# Side-chain swaps in a minibinder against a DUF4406 protein

The starting design is an 82-residue helical minibinder that rests against a DUF4406 domain-containing protein from an Anaerolineae bacterium. All structures and binding outcomes described here come from computation, not measurement.

Target sequence, possibly one domain of the protein: MEIFISQKVPRGDEELRLISDLLLATIKSAGHQPFFATDEIARADLTDPKEFMPFVRKHLADTDLFIVIYHPELRGGLIEAGIAYERRIPIWLCHKKGEKVSSSMLGCADIVITYNDVDDLKEKIKQRFLLS

Starting binder: MPPSPEEREELRRFYREAVRRVYRRLRARGKSPEAIRAALRRVRRAYRAALRGRPPDLAFIASLYLDDEDVAALAELMRRLR

This is the structural model for those sequences.
């Protein structure tokens, strides 16, 4: 399956990098195809929003599952979630316990995964992918 | 490798339970009838693929819409398919 990962760019944020690594490893080892929007935009050298937003929209059309890693500074990911919601793509919202999450994001999510730390998120994600 | 007659029966029981749980959850979340039908068609396609001996994503596809308690219940049923 094609799995779209929406995440804030992990510029010097060790926790976001660890989350990216766990999702990549878990999704691939379950035999699925991850798409990390920020990495793919960078790999395609798309710096113009008029170019990278259509690129993202096109990839969402082939997406089977949308996973958003919530962050208070997340911006593009909110728009991506809205597109996934309109397309009836299942949405998993992952956020830290105690974090204030956008009401609109909670309203769009099909599954909410609340985690204490990266290891807790890893276990919860692995449990779901064991069904693969 | 196509499933045996016994495996087909277990797969059918799994499919019925998966549909029941997905329908219940999507109804409880206020999803439109169209959205529910779309999700259930996706589960049915996975079931038909499993009957043809293709690698089964049926459990995972059903789980995309389900809470942890439903996922645990389906995981238990899946162990019986081995």
């Amino acid at each position: 399956m094609e799995i779209f990962i929406s995440q804030k760019v992990p510029r010097g944020d060790e926790e976001l990098r660890l989350i990216s690594d766990l999702l990549l490893a878990t999704i691939k080892s379950a035999g699925h195809q991850p798409f990390f929007a920020t990495d793919e935009i960078a790999r395609a050298d798309l710096t113009d929003p008029k170019e990278f937003m259509p690129f993202v929209r096109k990839h969402l059309a082939d997406t089977d599952l949308f996973i958003v890693i919530y962050h208070p500074e997340l911006r593009g990911g909110l728009i991506e979630a809205g597109i996934a919601y309109e397309r009836r793509i299942p949405i998993w919202l992952c956020h830290k316990k105690g974090e204030k999450v956008s009401s609109s994001m909670l309203g769009c999510a099909d599954i909410v995964i609340t985690y204490n730390d990266v290891d807790d998120l890893k276990e919860k994600i692995k449990q779901r992918f064991l069904l693969s | 490798m196509p499933p045996s007659p016994e495996e087909r029966e277990e797969l059918r029981r799994f499919y019925r339970e998966a549909v029941r749980r997905v329908y219940r959850r999507l109804r409880a979340r206020g999803k439109s009838p169209e959205a529910i039908r779309a999700a259930l068609r996706r589960v049915r396609r996975a079931y038909r693929a499993a009957l043809r001996g293709r690698p089964p994503d049926l459990a995972f596809i059903a789980s995309l819409y389900l809470d942890d308690e439903d996922v645990a219940a389906l995981a238990e049923l899946m162990r019986r398919l081995r």

In the binder's third helix, Phe60 lies against target Met1, His32, Phe129, Leu131 and Ser132, and Leu64 against target Met1, Leu65, Pro90 and Trp92. The fourth helix covers target Leu131. Binder Lys31, Glu34, Arg42 and Asp68 form salt bridges with target Asp110, Arg88, Asp64 and Arg128, respectively. Each design is compared with the reference, the best design up to that point.

## 1. A38N and L66F

With A38N and L66F, the design is predicted to bind far worse. In the reference, binder Ala38 grazes target Arg88, and the backbone of loop residue Leu66 hydrogen-bonds to target Arg128. The variant cannot be placed reliably, and either swap could be responsible.

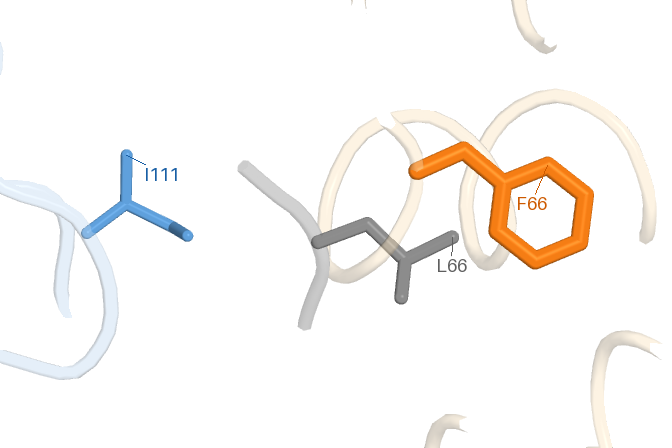
L66F near target Ile111, overlaid on the earlier design's pose, with the old side chain gray, the new one orange and target residues blue. The close-ups each come from a single predicted structure, whose polar contacts are dashed; the text counts only contacts that most of the models share.

## 2. S32G and F60H

Predicted affinity decreases sharply with S32G and F60H, and no dependable pose emerges. Binder Ser32 has no lasting target contact, whereas Phe60 occupies a largely nonpolar patch. A smaller, polar histidine plausibly suits that patch poorly, although glycine could also loosen the loop.

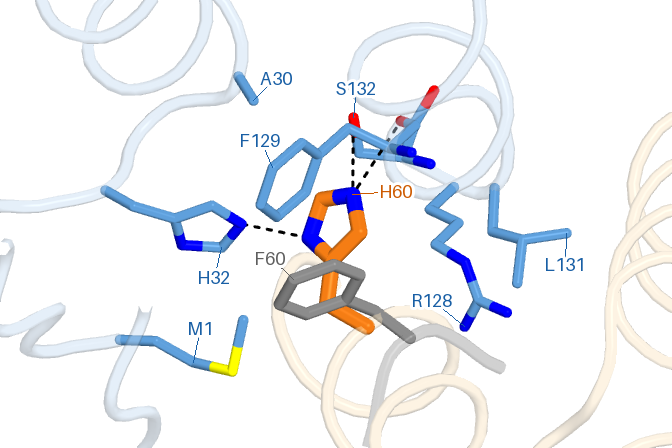
F60H among target Met1, His32, Phe129 and Leu131.

## 3. L64M and A75L

The pair L64M and A75L improves the modelled interface and becomes the reference. Binder Met64 keeps its backbone hydrogen bond to target Trp92 but no longer packs against it. In the fourth helix, Leu75 meets target Leu130 and Leu131, where alanine only skimmed Leu131. Binder Phe60 gains target Ile3 and Leu65, while Met78 loses Leu131. Fuller hydrophobic coverage may explain the gain, but neither swap is isolated.

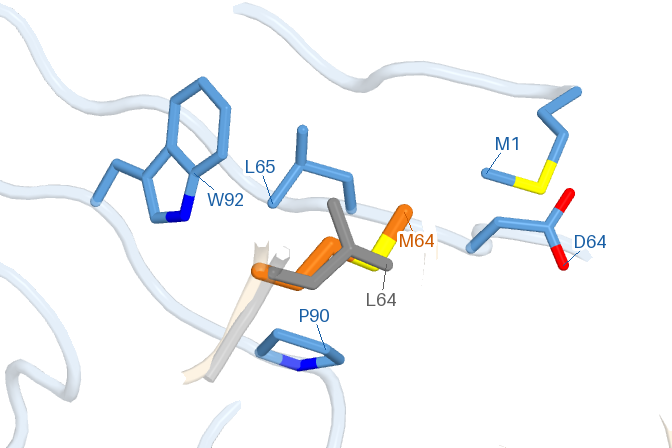
L64M beside target Met1, Leu65, Pro90 and Trp92.

## 4. A38V

A38V is expected to enhance affinity and is carried forward. In the binder's second helix, valine packs against target Arg88, which alanine scarcely reaches. Arginine has a hydrocarbon stem beneath its charged tip, a likely partner for the added methyl groups.

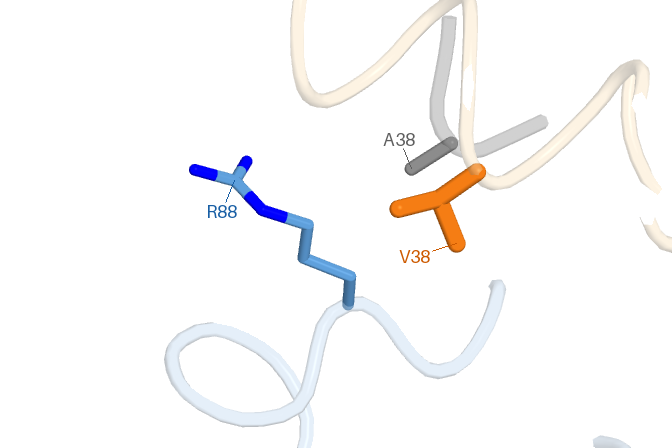
A38V next to target Arg88.

## 5. R29N and R42V

Combining R29N with R42V gives a design that is inferior by the score. Binder Asn29 preserves the hydrogen bond to the backbone of target Asp110. Val42, however, loses the arginine's salt bridge and hydrogen bond with target Asp64 and its packing against Pro90, and binder Phe60 loses target Ile3. The short, uncharged valine is the likelier cause.

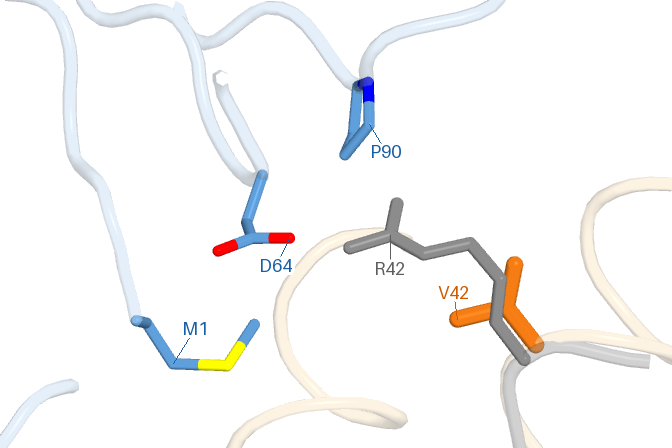
R42V with target Met1, Asp64 and Pro90.

## 6. F60L and L66F

F60L together with L66F is expected to reduce affinity greatly. The reference's Phe60 touches target Met1, Ile3, His32, Trp92 and Phe129, and its Leu66 backbone bonds to target Arg128. The variant has no trustworthy pose, so the effects of removing one ring and adding another cannot be separated.

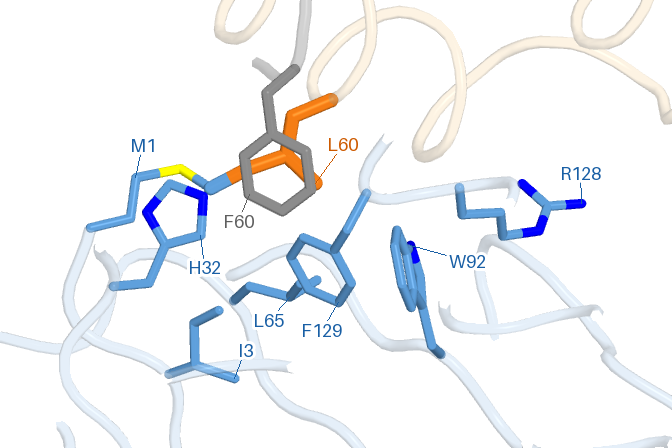
F60L amid target Met1, Ile3, His32, Trp92 and Phe129.

## 7. F60W

Under F60W, the modelled interface deteriorates severely. The binder's tryptophan hydrogen-bonds to target His32 and reaches Leu65 and Ser132, but gives up Met1 and Ile3. The larger ring may fit the patch badly, and a new hydrogen bond evidently need not compensate.

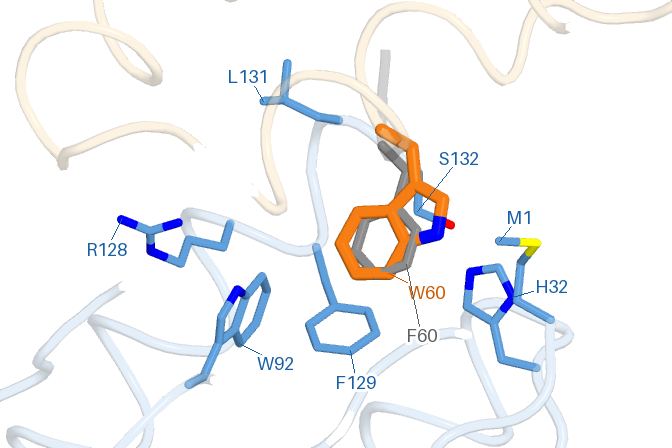
F60W with target Met1, His32, Trp92, Phe129 and Ser132.

## 8. D67V

D67V leaves predicted affinity essentially unchanged, and the reference stands. Either side chain at this binder loop position merely brushes target Ile111 and Arg128, so its charge seems to matter little. Elsewhere, binder Arg25 and Arg29 gain hydrogen bonds to the target backbone, while Val71 loses target Arg128.

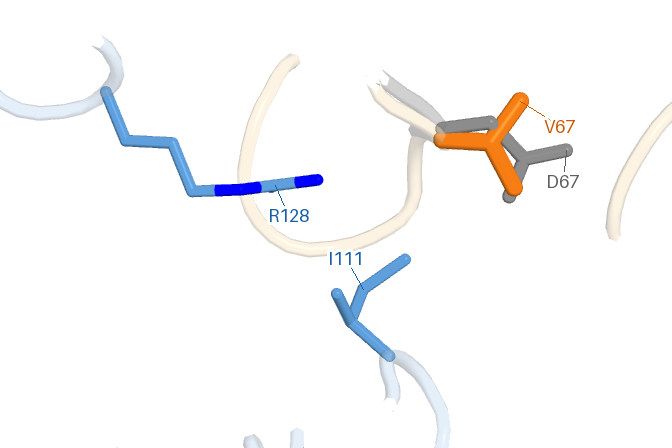
D67V near target Ile111 and Arg128.

## 9. F60Y

The F60Y design is far inferior by the score. Tyrosine adds only a hydroxyl to the binder ring that lies against target Met1 and Phe129, yet the pose becomes uncertain. As with tryptophan, extra bulk and polarity appear to suit this patch poorly.

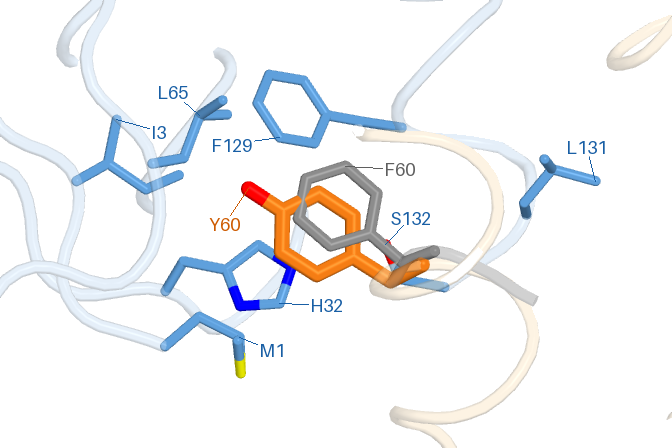
F60Y among target Met1, Ile3, His32 and Phe129.

## 10. L66M

Predicted affinity decreases with L66M. The binder's backbone hydrogen bond to target Arg128 survives, so the contacts do not explain the loss. Branched leucine may support the loop's shape better than flexible methionine.

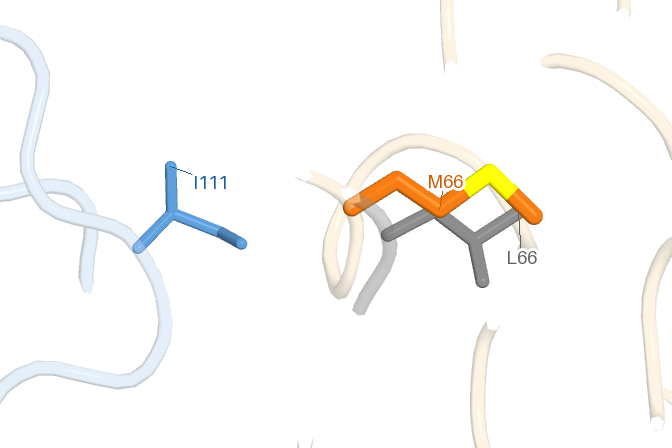
L66M near target Ile111.

## 11. E34I and L66K

A design carrying E34I and L66K is predicted to bind much worse and has no reliable pose. Binder Ile34 cannot form glutamate's salt bridge with target Arg88, and Lys66 brings positive charge to a loop bonded to target Arg128. Either could be costly.

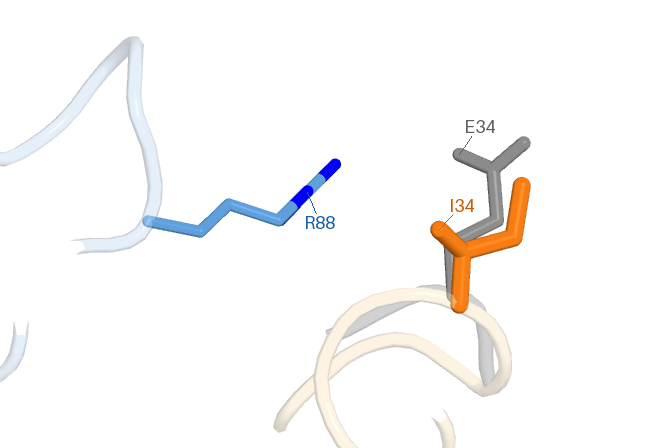
E34I beside target Arg88, overlaid on the earlier design's pose.

## 12. F60L and V71L

With F60L and V71L, the modelled interface deteriorates greatly. Binder Leu60 retains target Met1, His32 and Phe129 but misses Ile3 and Trp92. Leu71 only grazes target Arg128, whereas valine packs against it and Leu131. Both positions lose packing despite staying hydrophobic, which suggests that shape matters.

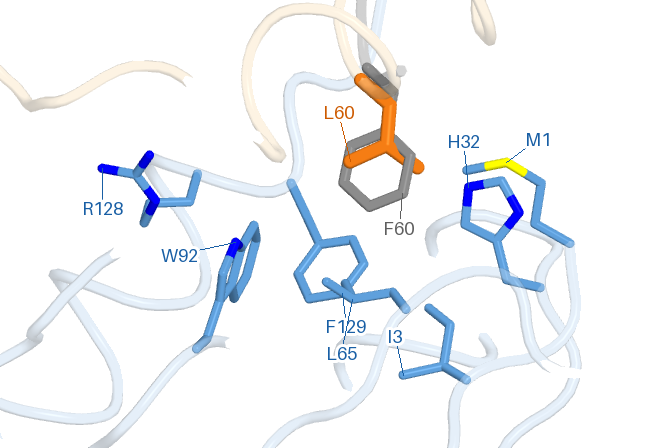
F60L with target Met1, Ile3, His32, Trp92 and Phe129.

## 13. A35E and L75M

A35E plus L75M is expected to reduce affinity. Binder Glu35 packs against target Arg88, which alanine hardly touches, but forms no salt bridge. Met75 keeps leucine's partners, target Leu130 and Leu131. Binder Phe60 loses target Ile3 and Val71 loses target Arg128, though the cause of the decline remains unclear.

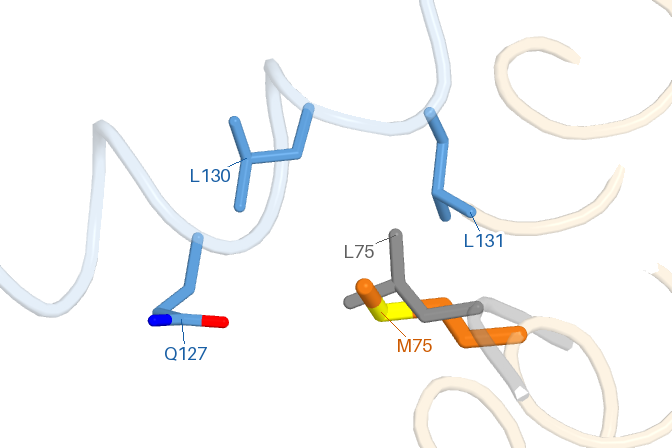
L75M beside target Gln127, Leu130 and Leu131.

## 14. R25N and M78V

Predicted affinity increases with R25N and M78V, making this design the reference. Binder Asn25 lightly touches target Asp110 and Ile111, where arginine has no stable contact, and Val78 has less contact with target Leu131 than methionine does. Binder Phe60 and Val71 also lose some packing. Binder Lys31, however, gains hydrogen bonds to the backbone of target Cys108 and Ala109 and packs against Asp110. The benefit may therefore be indirect, and neither swap can be credited alone.

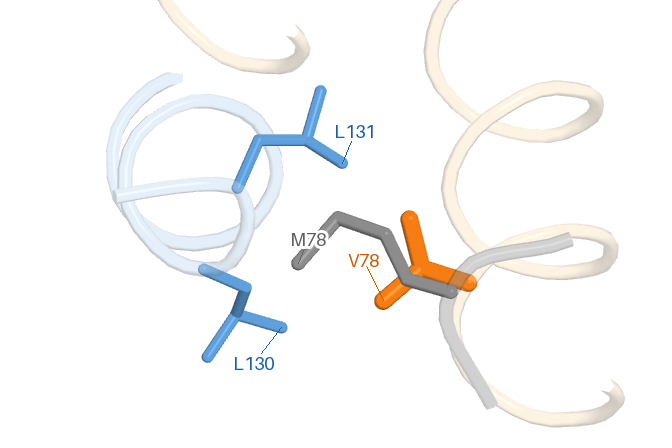
M78V near target Leu130 and Leu131.

## 15. S63D and L74F

The design with S63D and L74F is predicted to bind far worse, and its placement is unresolved. In the reference, the backbone of binder Ser63 bonds to target Arg128, and Leu74 lies against target Leu131. A charge beside the nonpolar patch or a bulkier ring could each disturb the fit.

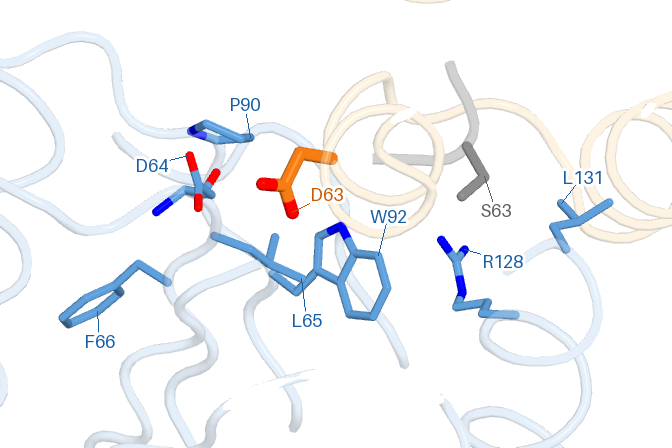
S63D among target Leu65, Trp92, Arg128 and Leu131, overlaid on the earlier design's pose.

## 16. R29M and K31R

R29M with K31R proves inferior by the score. Binder Met29 still packs against target Asp110 but loses the arginine's hydrogen bonds to the backbone of target Leu106, Ala109 and Asp110. Binder Arg31 keeps the Asp110 salt bridge and reaches target Tyr85, yet loses the bonds to Cys108 and Ala109. Retaining the charge pair apparently does not offset these losses.

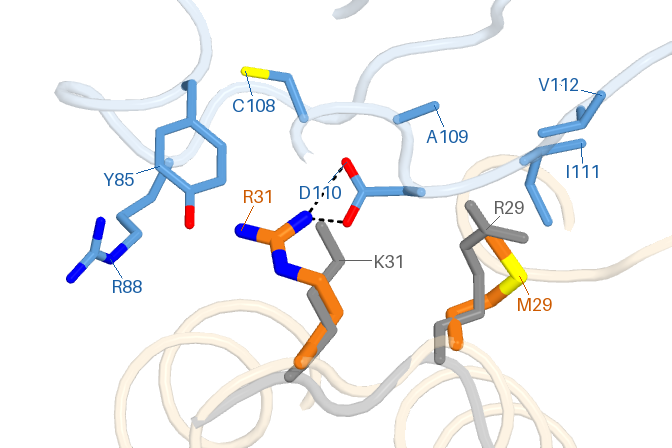
K31R and R29M with target Tyr85, Cys108, Ala109 and Asp110.

## What the predictions favor

The best design is design 14, carrying R25N, A38V, L64M, A75L and M78V. It is far superior to the start by the score, and its interface is modelled with confidence.

Final binder: MPPSPEEREELRRFYREAVRRVYRNLRARGKSPEAIRVALRRVRRAYRAALRGRPPDLAFIASMYLDDEDVAALLELVRRLR

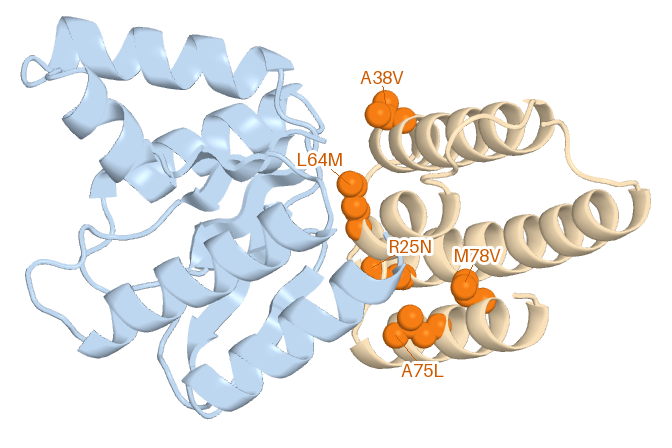
The final complex, with the target pale blue, the binder pale orange and side chains that differ from the start as orange spheres.

The predictions favor a closely fitted hydrophobic center. Binder position 60 calls for phenylalanine against target Met1, His32 and Phe129: tryptophan and tyrosine each fare far worse, as do pairs containing leucine or histidine. Binder Met64 covers target Met1, Leu65 and Pro90, while Val71, Leu74 and Leu75 cover the target helix from Gln127 to Leu131. Binder Ser63 and Leu66 bond to target Arg128 through their backbones, and leucine outperforms methionine at 66. A small nonpolar valine at 38 suits target Arg88.

Around this center, the predictions favor long, charged side chains. Binder Arg29 and Lys31 donate hydrogen bonds to the target backbone around Asp110, and Arg42 to that of Asp64, while Glu34 and Asp68 pair with target Arg88 and Arg128. They argue against replacing Phe60 or Leu66 and, less certainly because the swaps come in pairs, against removing the outer hydrogen bonds and salt bridges.